Nanobody design against a HicA family toxin

The target is a type II toxin-antitoxin system HicA family toxin from Gammaproteobacteria.

Target sequence: MGFGRHRPLTYKEVTGVLRKLGFAFRNQEGSHEQWVNPGPPFRKVTVDKPKAPFHGDLIKWMSLQAGVTKKQFYKLLD

Starting nanobody, numbered sequentially along the chain: QVQLQESGGGLVQAGGSLRLSCAASGSISSIDLMGWYRQAPGKEREFVAAIFTGGTILYRDSVKGRFTISRDNAKNTVYLQMNSLKPEDTAVYYCAAIGYRRGRWIAYWGQGTQVTVSS

A model of the two together, with the target as the first chain:
Amino acid sequence: MGFGRHRPLTYKEVTGVLRKLGFAFRNQEGSHEQWVNPGPPFRKVTVDKPKAPFHGDLIKWMSLQAGVTKKQFYKLLD
Amino acid sequence: QVQLQESGGGLVQAGGSLRLSCAASGSISSIDLMGWYRQAPGKEREFVAAIFTGGTILYRDSVKGRFTISRDNAKNTVYLQMNSLKPEDTAVYYCAAIGYRRGRWIAYWGQGTQVTVSS
Repeated sequence: MGFGRHRPLTYKEVTGVLRKLGFAFRNQEGSHEQWVNPGPPFRKVTVDKPKAPFHGDLIKWMSLQAGVTKKQFYKLLD
Repeated sequence: QVQLQESGGGLVQAGGSLRLSCAASGSISSIDLMGWYRQAPGKEREFVAAIFTGGTILYRDSVKGRFTISRDNAKNTVYLQMNSLKPEDTAVYYCAAIGYRRGRWIAYWGQGTQVTVSS
């Protein structure tokens, strides 16, 4: 019953999940890494590496960009 | 609204070359990348190559080193030079123009051009 907190994730954990979802590092604009899945459908996730470890709101945002729910994102850590 | 016109497809023997062209017109200022996808009969459409407005290029691994994407910014046209063609490259090739609008990535597609590689 109730919602458990999703722990912050490291950069390695986030990019590991992105790779499982078919994303690859494309380039970097300042501190913002651009991770791309050309699909179809095309998707792009921005990863701000200095903000690691990433908290729940940032994970939710990156999950949305990746086309999955936050729950699905966390499920892929294993 | 974006319109895409492809050309350059055809029949070629394995080992041969083709050059595809795709001209974009319409509301093109919001386009972030242009590229090529392909679809063989009974298969899902798959990515081939793309070039972003900033010049970054992305290739499907299986075409890397054989295909070269390029862009003429003045003509809003992208090209796909396809060398060392294999029968596995046989597909309808679709130009795509992709842009971010209202929180979503929107893709515009051409009609497709057939590429057939005979052994």

Nothing here was measured: all structures and effects on binding are computed predictions.

1. The first mutant changes the nanobody's Gly54 to Ser, at a CDR2 position with no stable contact to the target. Predicted binding is about the same, so the starting design remains the parent sequence. The serine finds no steady partner either, although binder Trp109 now rests against target Pro40.

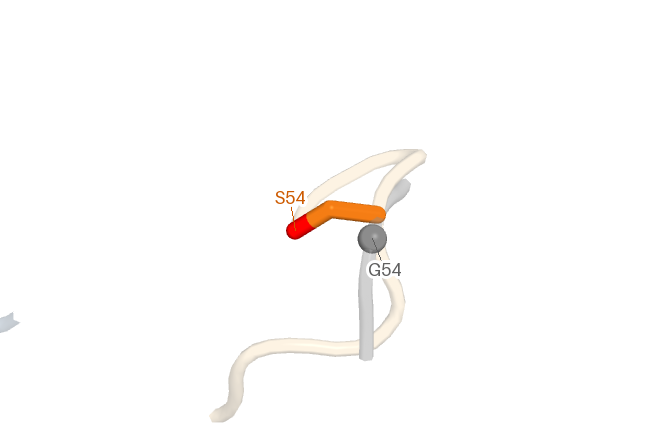
Gly54 to Ser, with the old residue in gray and the new in orange; target residues, blue in close-ups, are too distant to appear here. Here and below, any dashes link polar atoms that lie close in one sampled model; the text follows the consensus of the predictions, so the two can differ.

2. Gly54 to Ser is combined with two CDR3 edits, Ile98 to Phe and Tyr100 to Phe. Of the old residues, only Ile98 has a steady partner, target Phe42. The modelled interaction gets stronger, and all three edits enter the parent sequence. Phe98 stays on Phe42, while Phe100 settles against the target's helical residues Trp61, Leu64 and Gln65. In CDR2, Ser54 and Thr56 hydrogen-bond to target Glu29, Thr56 meets Asn27, and Phe52 reaches Lys44. Losing the hydroxyl at 100 plausibly suits a largely nonpolar patch, but this mutant cannot assign credit to one edit.

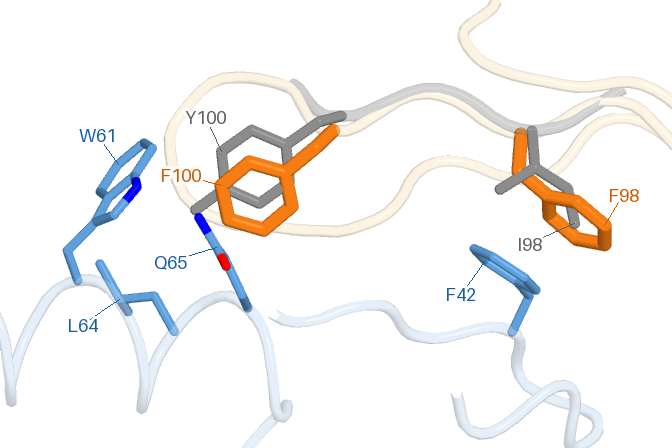
Tyr100 to Phe and Ile98 to Phe near target Phe42, Trp61, Leu64 and Gln65, with the old binder overlaid on the new pose.

3. Ser54 to Lys replaces a side chain that hydrogen-bonds to target Glu29. The mutant is predicted to bind about as well as the parent sequence, which keeps serine. Lysine only grazes Glu29 despite their opposite charges, which suggests that the serine's hydrogen bond is not essential.

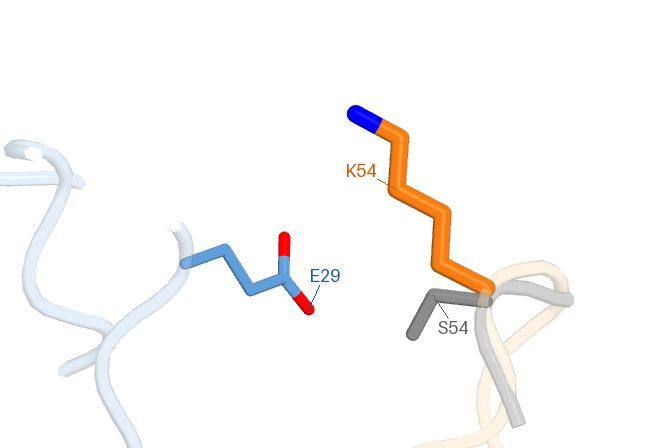
Ser54 to Lys beside target Glu29.

4. Leu58 to Gln alters a CDR2 residue lying against target Arg26 and Val36. This is a far poorer predicted binder, and leucine stays. The model cannot place the mutant reliably, so there are no new contacts to read. A polar amide probably suits valine and the hydrocarbon stem of arginine less well than leucine does.

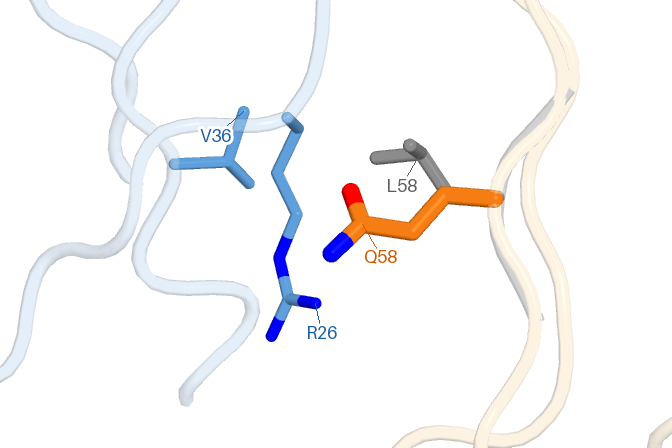
Leu58 to Gln, overlaid on the parent's pose near target Arg26 and Val36.

5. This mutant carries Phe52 to His, Leu58 to Phe and, in CDR3, Trp105 to Arg. Phe52 touches target Phe42 and Lys44, and Leu58 touches Arg26 and Val36. Trp105 covers target Phe42, Arg43 and Lys44 and hydrogen-bonds to the Gln65 backbone. By the model, binding becomes much less likely, and the edits are dropped. No dependable pose emerges. An arginine next to Arg43 and Lys44 may be repelled, though either of the other edits could contribute.

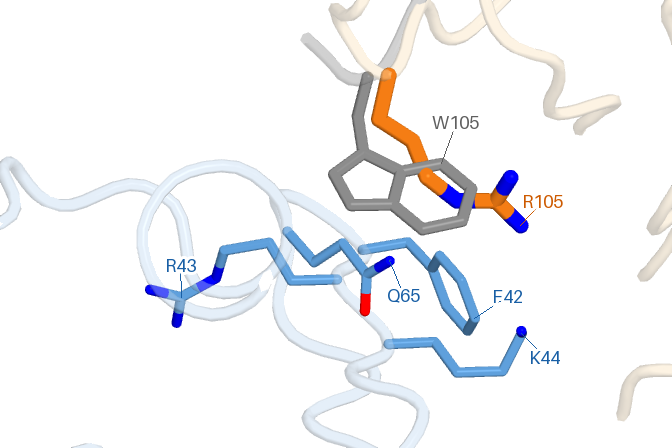
Trp105 to Arg, overlaid on the parent's pose near target Phe42, Arg43, Lys44 and Gln65.

6. Phe100 to Tyr returns a hydroxyl to the ring that sits against target Trp61, Leu64 and Gln65. The mutant is predicted to bind far more weakly, so Phe100 is retained. Its placement is uncertain, but the edit does isolate the hydroxyl. The likely cost is burying a polar group without a good hydrogen-bond partner.

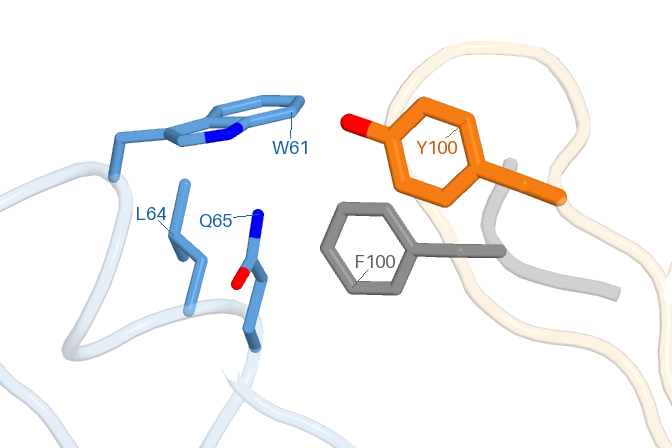
Phe100 to Tyr, overlaid on the parent's pose near target Trp61, Leu64 and Gln65.

7. Trp105 to Leu edits the residue that spans target Phe42 to Lys44 and bonds to the Gln65 backbone. The modelled interaction gets much weaker, and tryptophan stays. The model settles on no trustworthy arrangement. Leucine lacks both the broad ring and its NH donor, so hydrophobicity alone appears insufficient here.

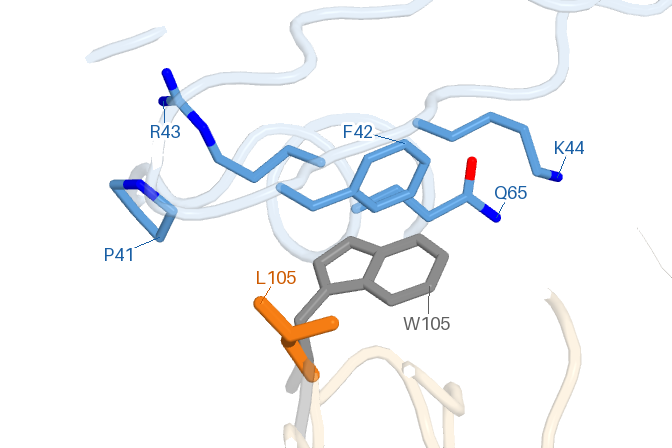
Trp105 to Leu, overlaid on the parent's pose near target Pro41 through Lys44 and Gln65.

8. Phe52 to Val, Gly103 to Val and Trp105 to Thr come together. Both aromatics touch target Phe42 and Lys44, with Trp105 also reaching Arg43 and Gln65, while Gly103 in CDR3 just brushes target Leu64. Predicted binding is far worse, and the parent sequence stands. Without a reliable pose the cause is uncertain, but exchanging two large rings for short branched side chains probably removes much of the cover around Phe42.

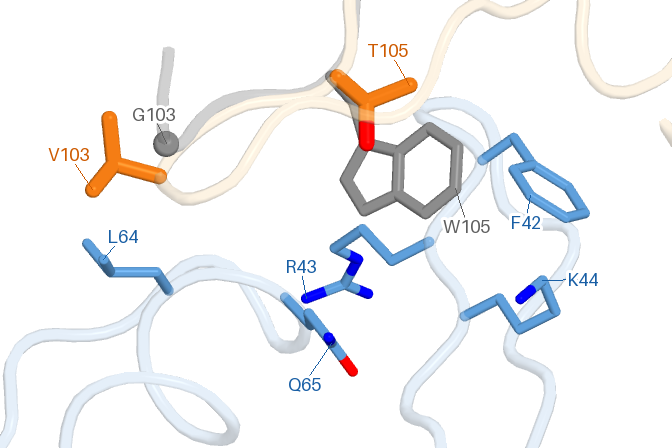
Trp105 to Thr and Gly103 to Val, overlaid on the parent's pose near target Phe42 through Lys44, Leu64 and Gln65.

9. Ser54 to Arg, Leu58 to Asp and Phe98 to Val change the residues contacting, respectively, target Glu29, the Arg26 and Val36 pair, and Phe42. The result is a poorer predicted binder, which is set aside. It docks differently: Asp58 forms a salt bridge with target Arg19, Val98 touches Pro38 and Phe42, and Arg54 has no steady partner. With the whole pose shifted, the loss cannot be pinned on one edit.

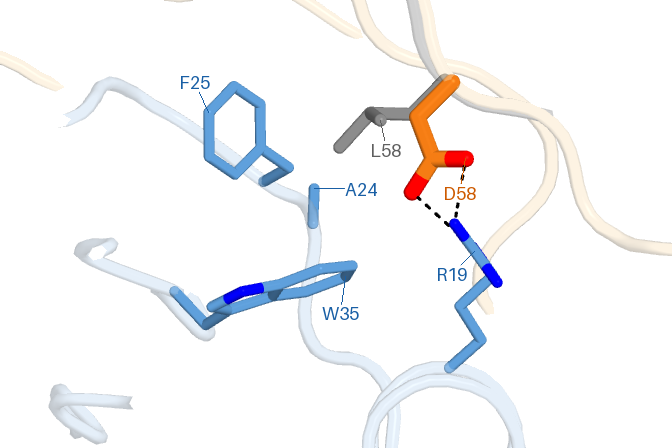
Leu58 to Asp near target Arg19, Ala24, Phe25 and Trp35, with the old binder overlaid on the new pose.

10. Leu33 to Val shortens a CDR1 side chain that leans on target Phe42. This mutant is predicted to bind more tightly and becomes the parent sequence. Val33 keeps the Phe42 contact, and binder Phe52 now also reaches target Val36. The smaller residue may let neighbouring rings fit more closely.

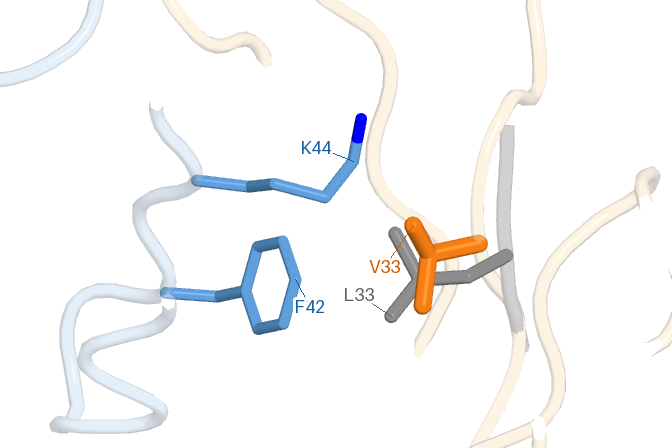
Leu33 to Val beside target Phe42 and Lys44.

11. Phe100 to Tyr is now made alongside Val33, with the old ring still against target Trp61, Leu64 and Gln65. The mutant is much less likely to bind, by the model, and is discarded. Tyr100 holds no steady contact, and CDR2 suffers too: Phe52 leaves target Lys44, while Ser54 and Thr56 lose their hydrogen bonds to Glu29 and Asn27. Seating Phe100 seems to help position the rest of the interface.

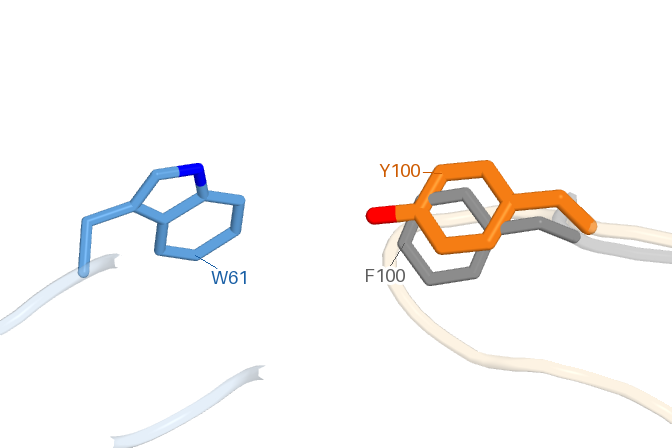
Phe100 to Tyr near target Trp61, with the old binder overlaid on the new pose.

12. Thr56 to Val swaps a hydroxyl for a methyl in a CDR2 residue that touches and hydrogen-bonds to target Asn27. The modelled interaction weakens, so the edit is not kept. Valine still touches Asn27 but makes no hydrogen bond. Since the two side chains are nearly the same shape, that bond is the likely difference.

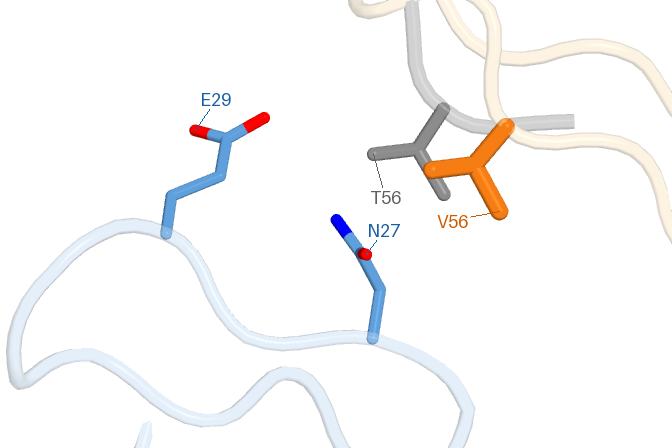
Thr56 to Val beside target Asn27 and Glu29.

13. Trp105 to Tyr puts another aromatic where tryptophan contacts target Phe42, Arg43, Lys44 and the Gln65 backbone. It is predicted to bind far worse, and Trp105 remains. Tyrosine touches Phe42 and Lys44 and hydrogen-bonds to the latter, but gives up Arg43 and Gln65. Binder Phe52 also loses Lys44, and the CDR2 hydrogen bonds to target Glu29 and Asn27 disappear. The indole's size and geometry probably matter for bridging strand and helix while CDR2 stays seated.

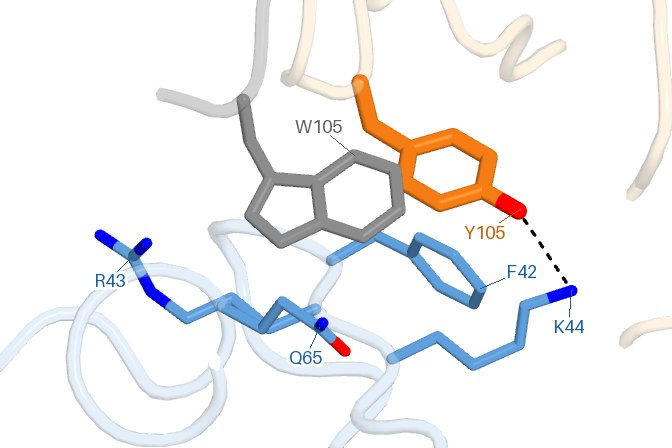
Trp105 to Tyr among target Phe42, Arg43, Lys44 and Gln65.

14. Phe100 to Gln replaces the ring on target Trp61, Leu64 and Gln65 with a flexible amide. A much poorer predicted binder results, leaving the parent sequence unchanged. Gln100 only skims target Lys44 and Gln65. Binder Ser54 and Trp105 lose their hydrogen bonds, and Thr56 no longer rests against target Asn27. As with tyrosine, a polar group seems ill suited to this patch.

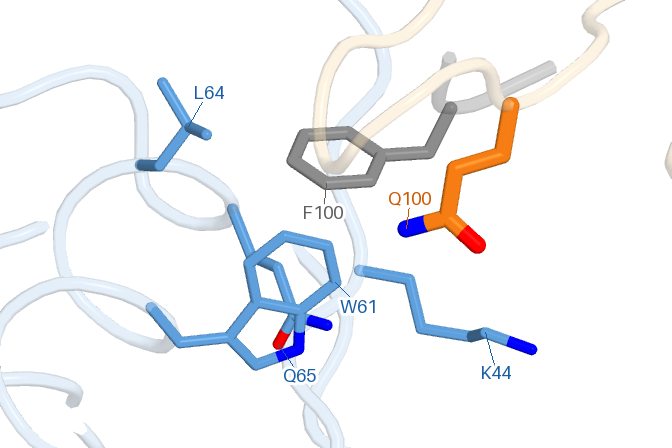
Phe100 to Gln near target Lys44, Trp61, Leu64 and Gln65.

15. Phe52 to His, now on its own, changes the CDR2 ring touching target Val36, Phe42 and Lys44. The mutant is predicted to bind more weakly and is not carried forward. Histidine retains only Lys44, although binder Leu58 picks up target Pro38. The smaller, more polar ring presumably covers the hydrophobic Val36 and Phe42 poorly.

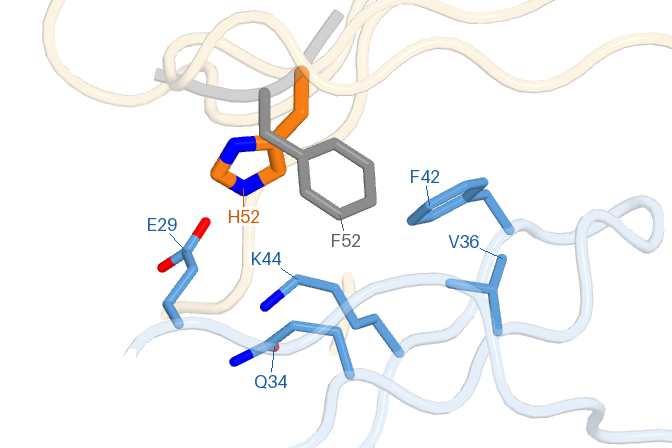
Phe52 to His near target Glu29, Gln34, Val36, Phe42 and Lys44.

16. Thr56 to Tyr enlarges the residue that contacts and hydrogen-bonds to target Asn27. This is a better predicted binder, and Tyr56 joins the parent sequence. It lies against target Arg26 and Asn27 and hydrogen-bonds to the Arg26 backbone, while binder Leu58 lets go of target Val36. Unlike valine, tyrosine preserves hydrogen bonding and adds a broad surface, which may explain the gain.

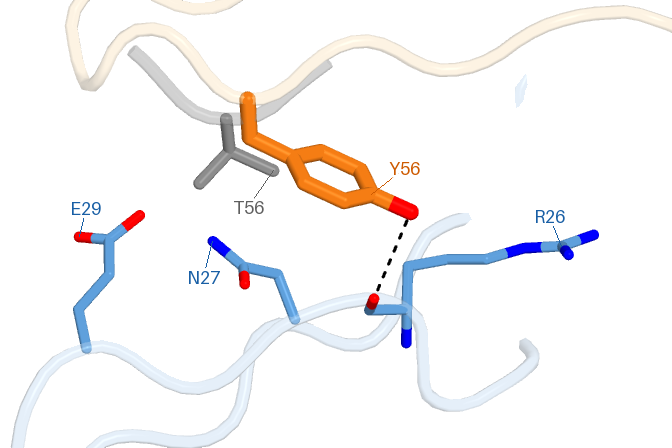
Thr56 to Tyr beside target Arg26, Asn27 and Glu29.

17. Val33 to Trp places a large ring at the CDR1 position touching target Phe42. The modelled interaction becomes far weaker, so valine stays. Tryptophan still touches Phe42, and the contacts do not explain the drop. Crowding would fit the preference for valine over leucine.

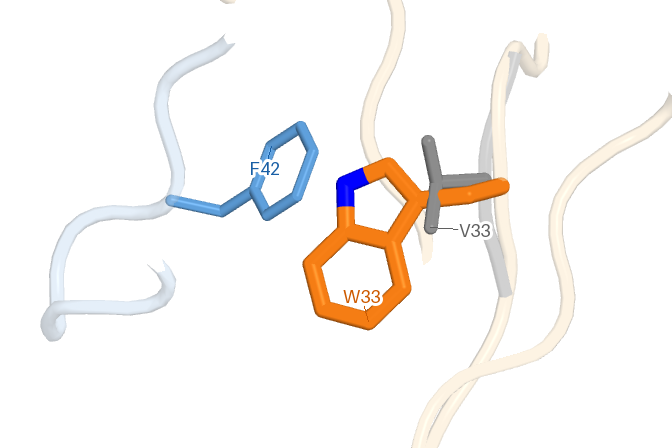
Val33 to Trp beside target Phe42.

18. This mutant combines Phe52 to Val, Tyr56 to His and Trp105 to Tyr. On the target, Phe52 contacts Val36, Phe42 and Lys44; Tyr56 contacts Arg26 and Asn27; and Trp105 contacts Phe42 through Lys44 and Gln65. By the model it is far less likely to bind, and no edit is kept. Val52 only brushes Phe42 and Lys44, and His56 retains just Asn27. Tyr105 leaves Phe42, touching Arg43 and Gln65 and bonding to the Lys44 and Gln65 backbones. Binder Ala50 and Leu58 move onto Phe42, and Leu58 regains Val36, apparently without making up for the lost aromatic contacts.

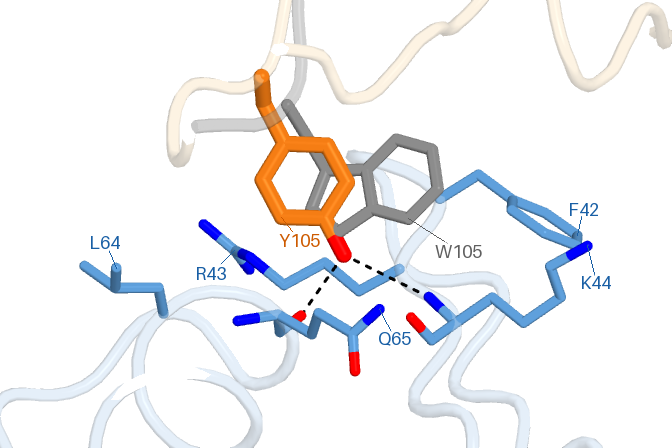
Trp105 to Tyr near target Phe42, Arg43, Lys44, Leu64 and Gln65.

The best design overall is mutant 16, a far better predicted binder than the start, with a confidently modelled interface. It carries Leu33 to Val, Gly54 to Ser, Thr56 to Tyr, Ile98 to Phe and Tyr100 to Phe.

Final sequence: QVQLQESGGGLVQAGGSLRLSCAASGSISSIDVMGWYRQAPGKEREFVAAIFTSGYILYRDSVKGRFTISRDNAKNTVYLQMNSLKPEDTAVYYCAAFGFRRGRWIAYWGQGTQVTVSS

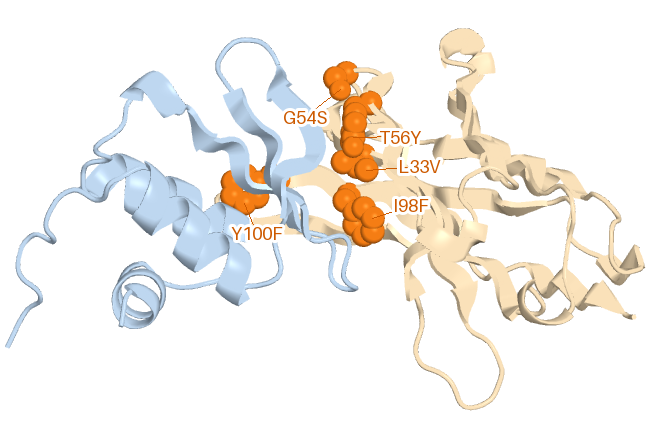
The final complex, with the target pale blue, the binder pale orange and side chains that differ from the start as orange spheres.

The predictions favor a hydrophobic cluster around target Phe42, built from a small nonpolar residue at binder position 33, phenylalanine at 52 and tryptophan at 105, which also bonds to the target's Gln65 backbone. Binder Phe98 completes the cluster, though its contribution is never isolated. Against the helical patch of target Trp61, Leu64 and Gln65, they favor the nonpolar ring of phenylalanine at 100.

Along target Arg26 and Asn27, the model prefers a hydrogen-bonding side chain at binder position 56, with tyrosine the best tried, and leucine at 58. Position 54, facing target Glu29, looks more tolerant. The binder's framework residues Tyr37 and Phe47 contact the target loop around Pro38 but are never varied. The changes to avoid, by these predictions, are bulk at 33, polar groups at 52, 58 or 100, loss of hydrogen bonding at 56, and replacement of Trp105, even by tyrosine.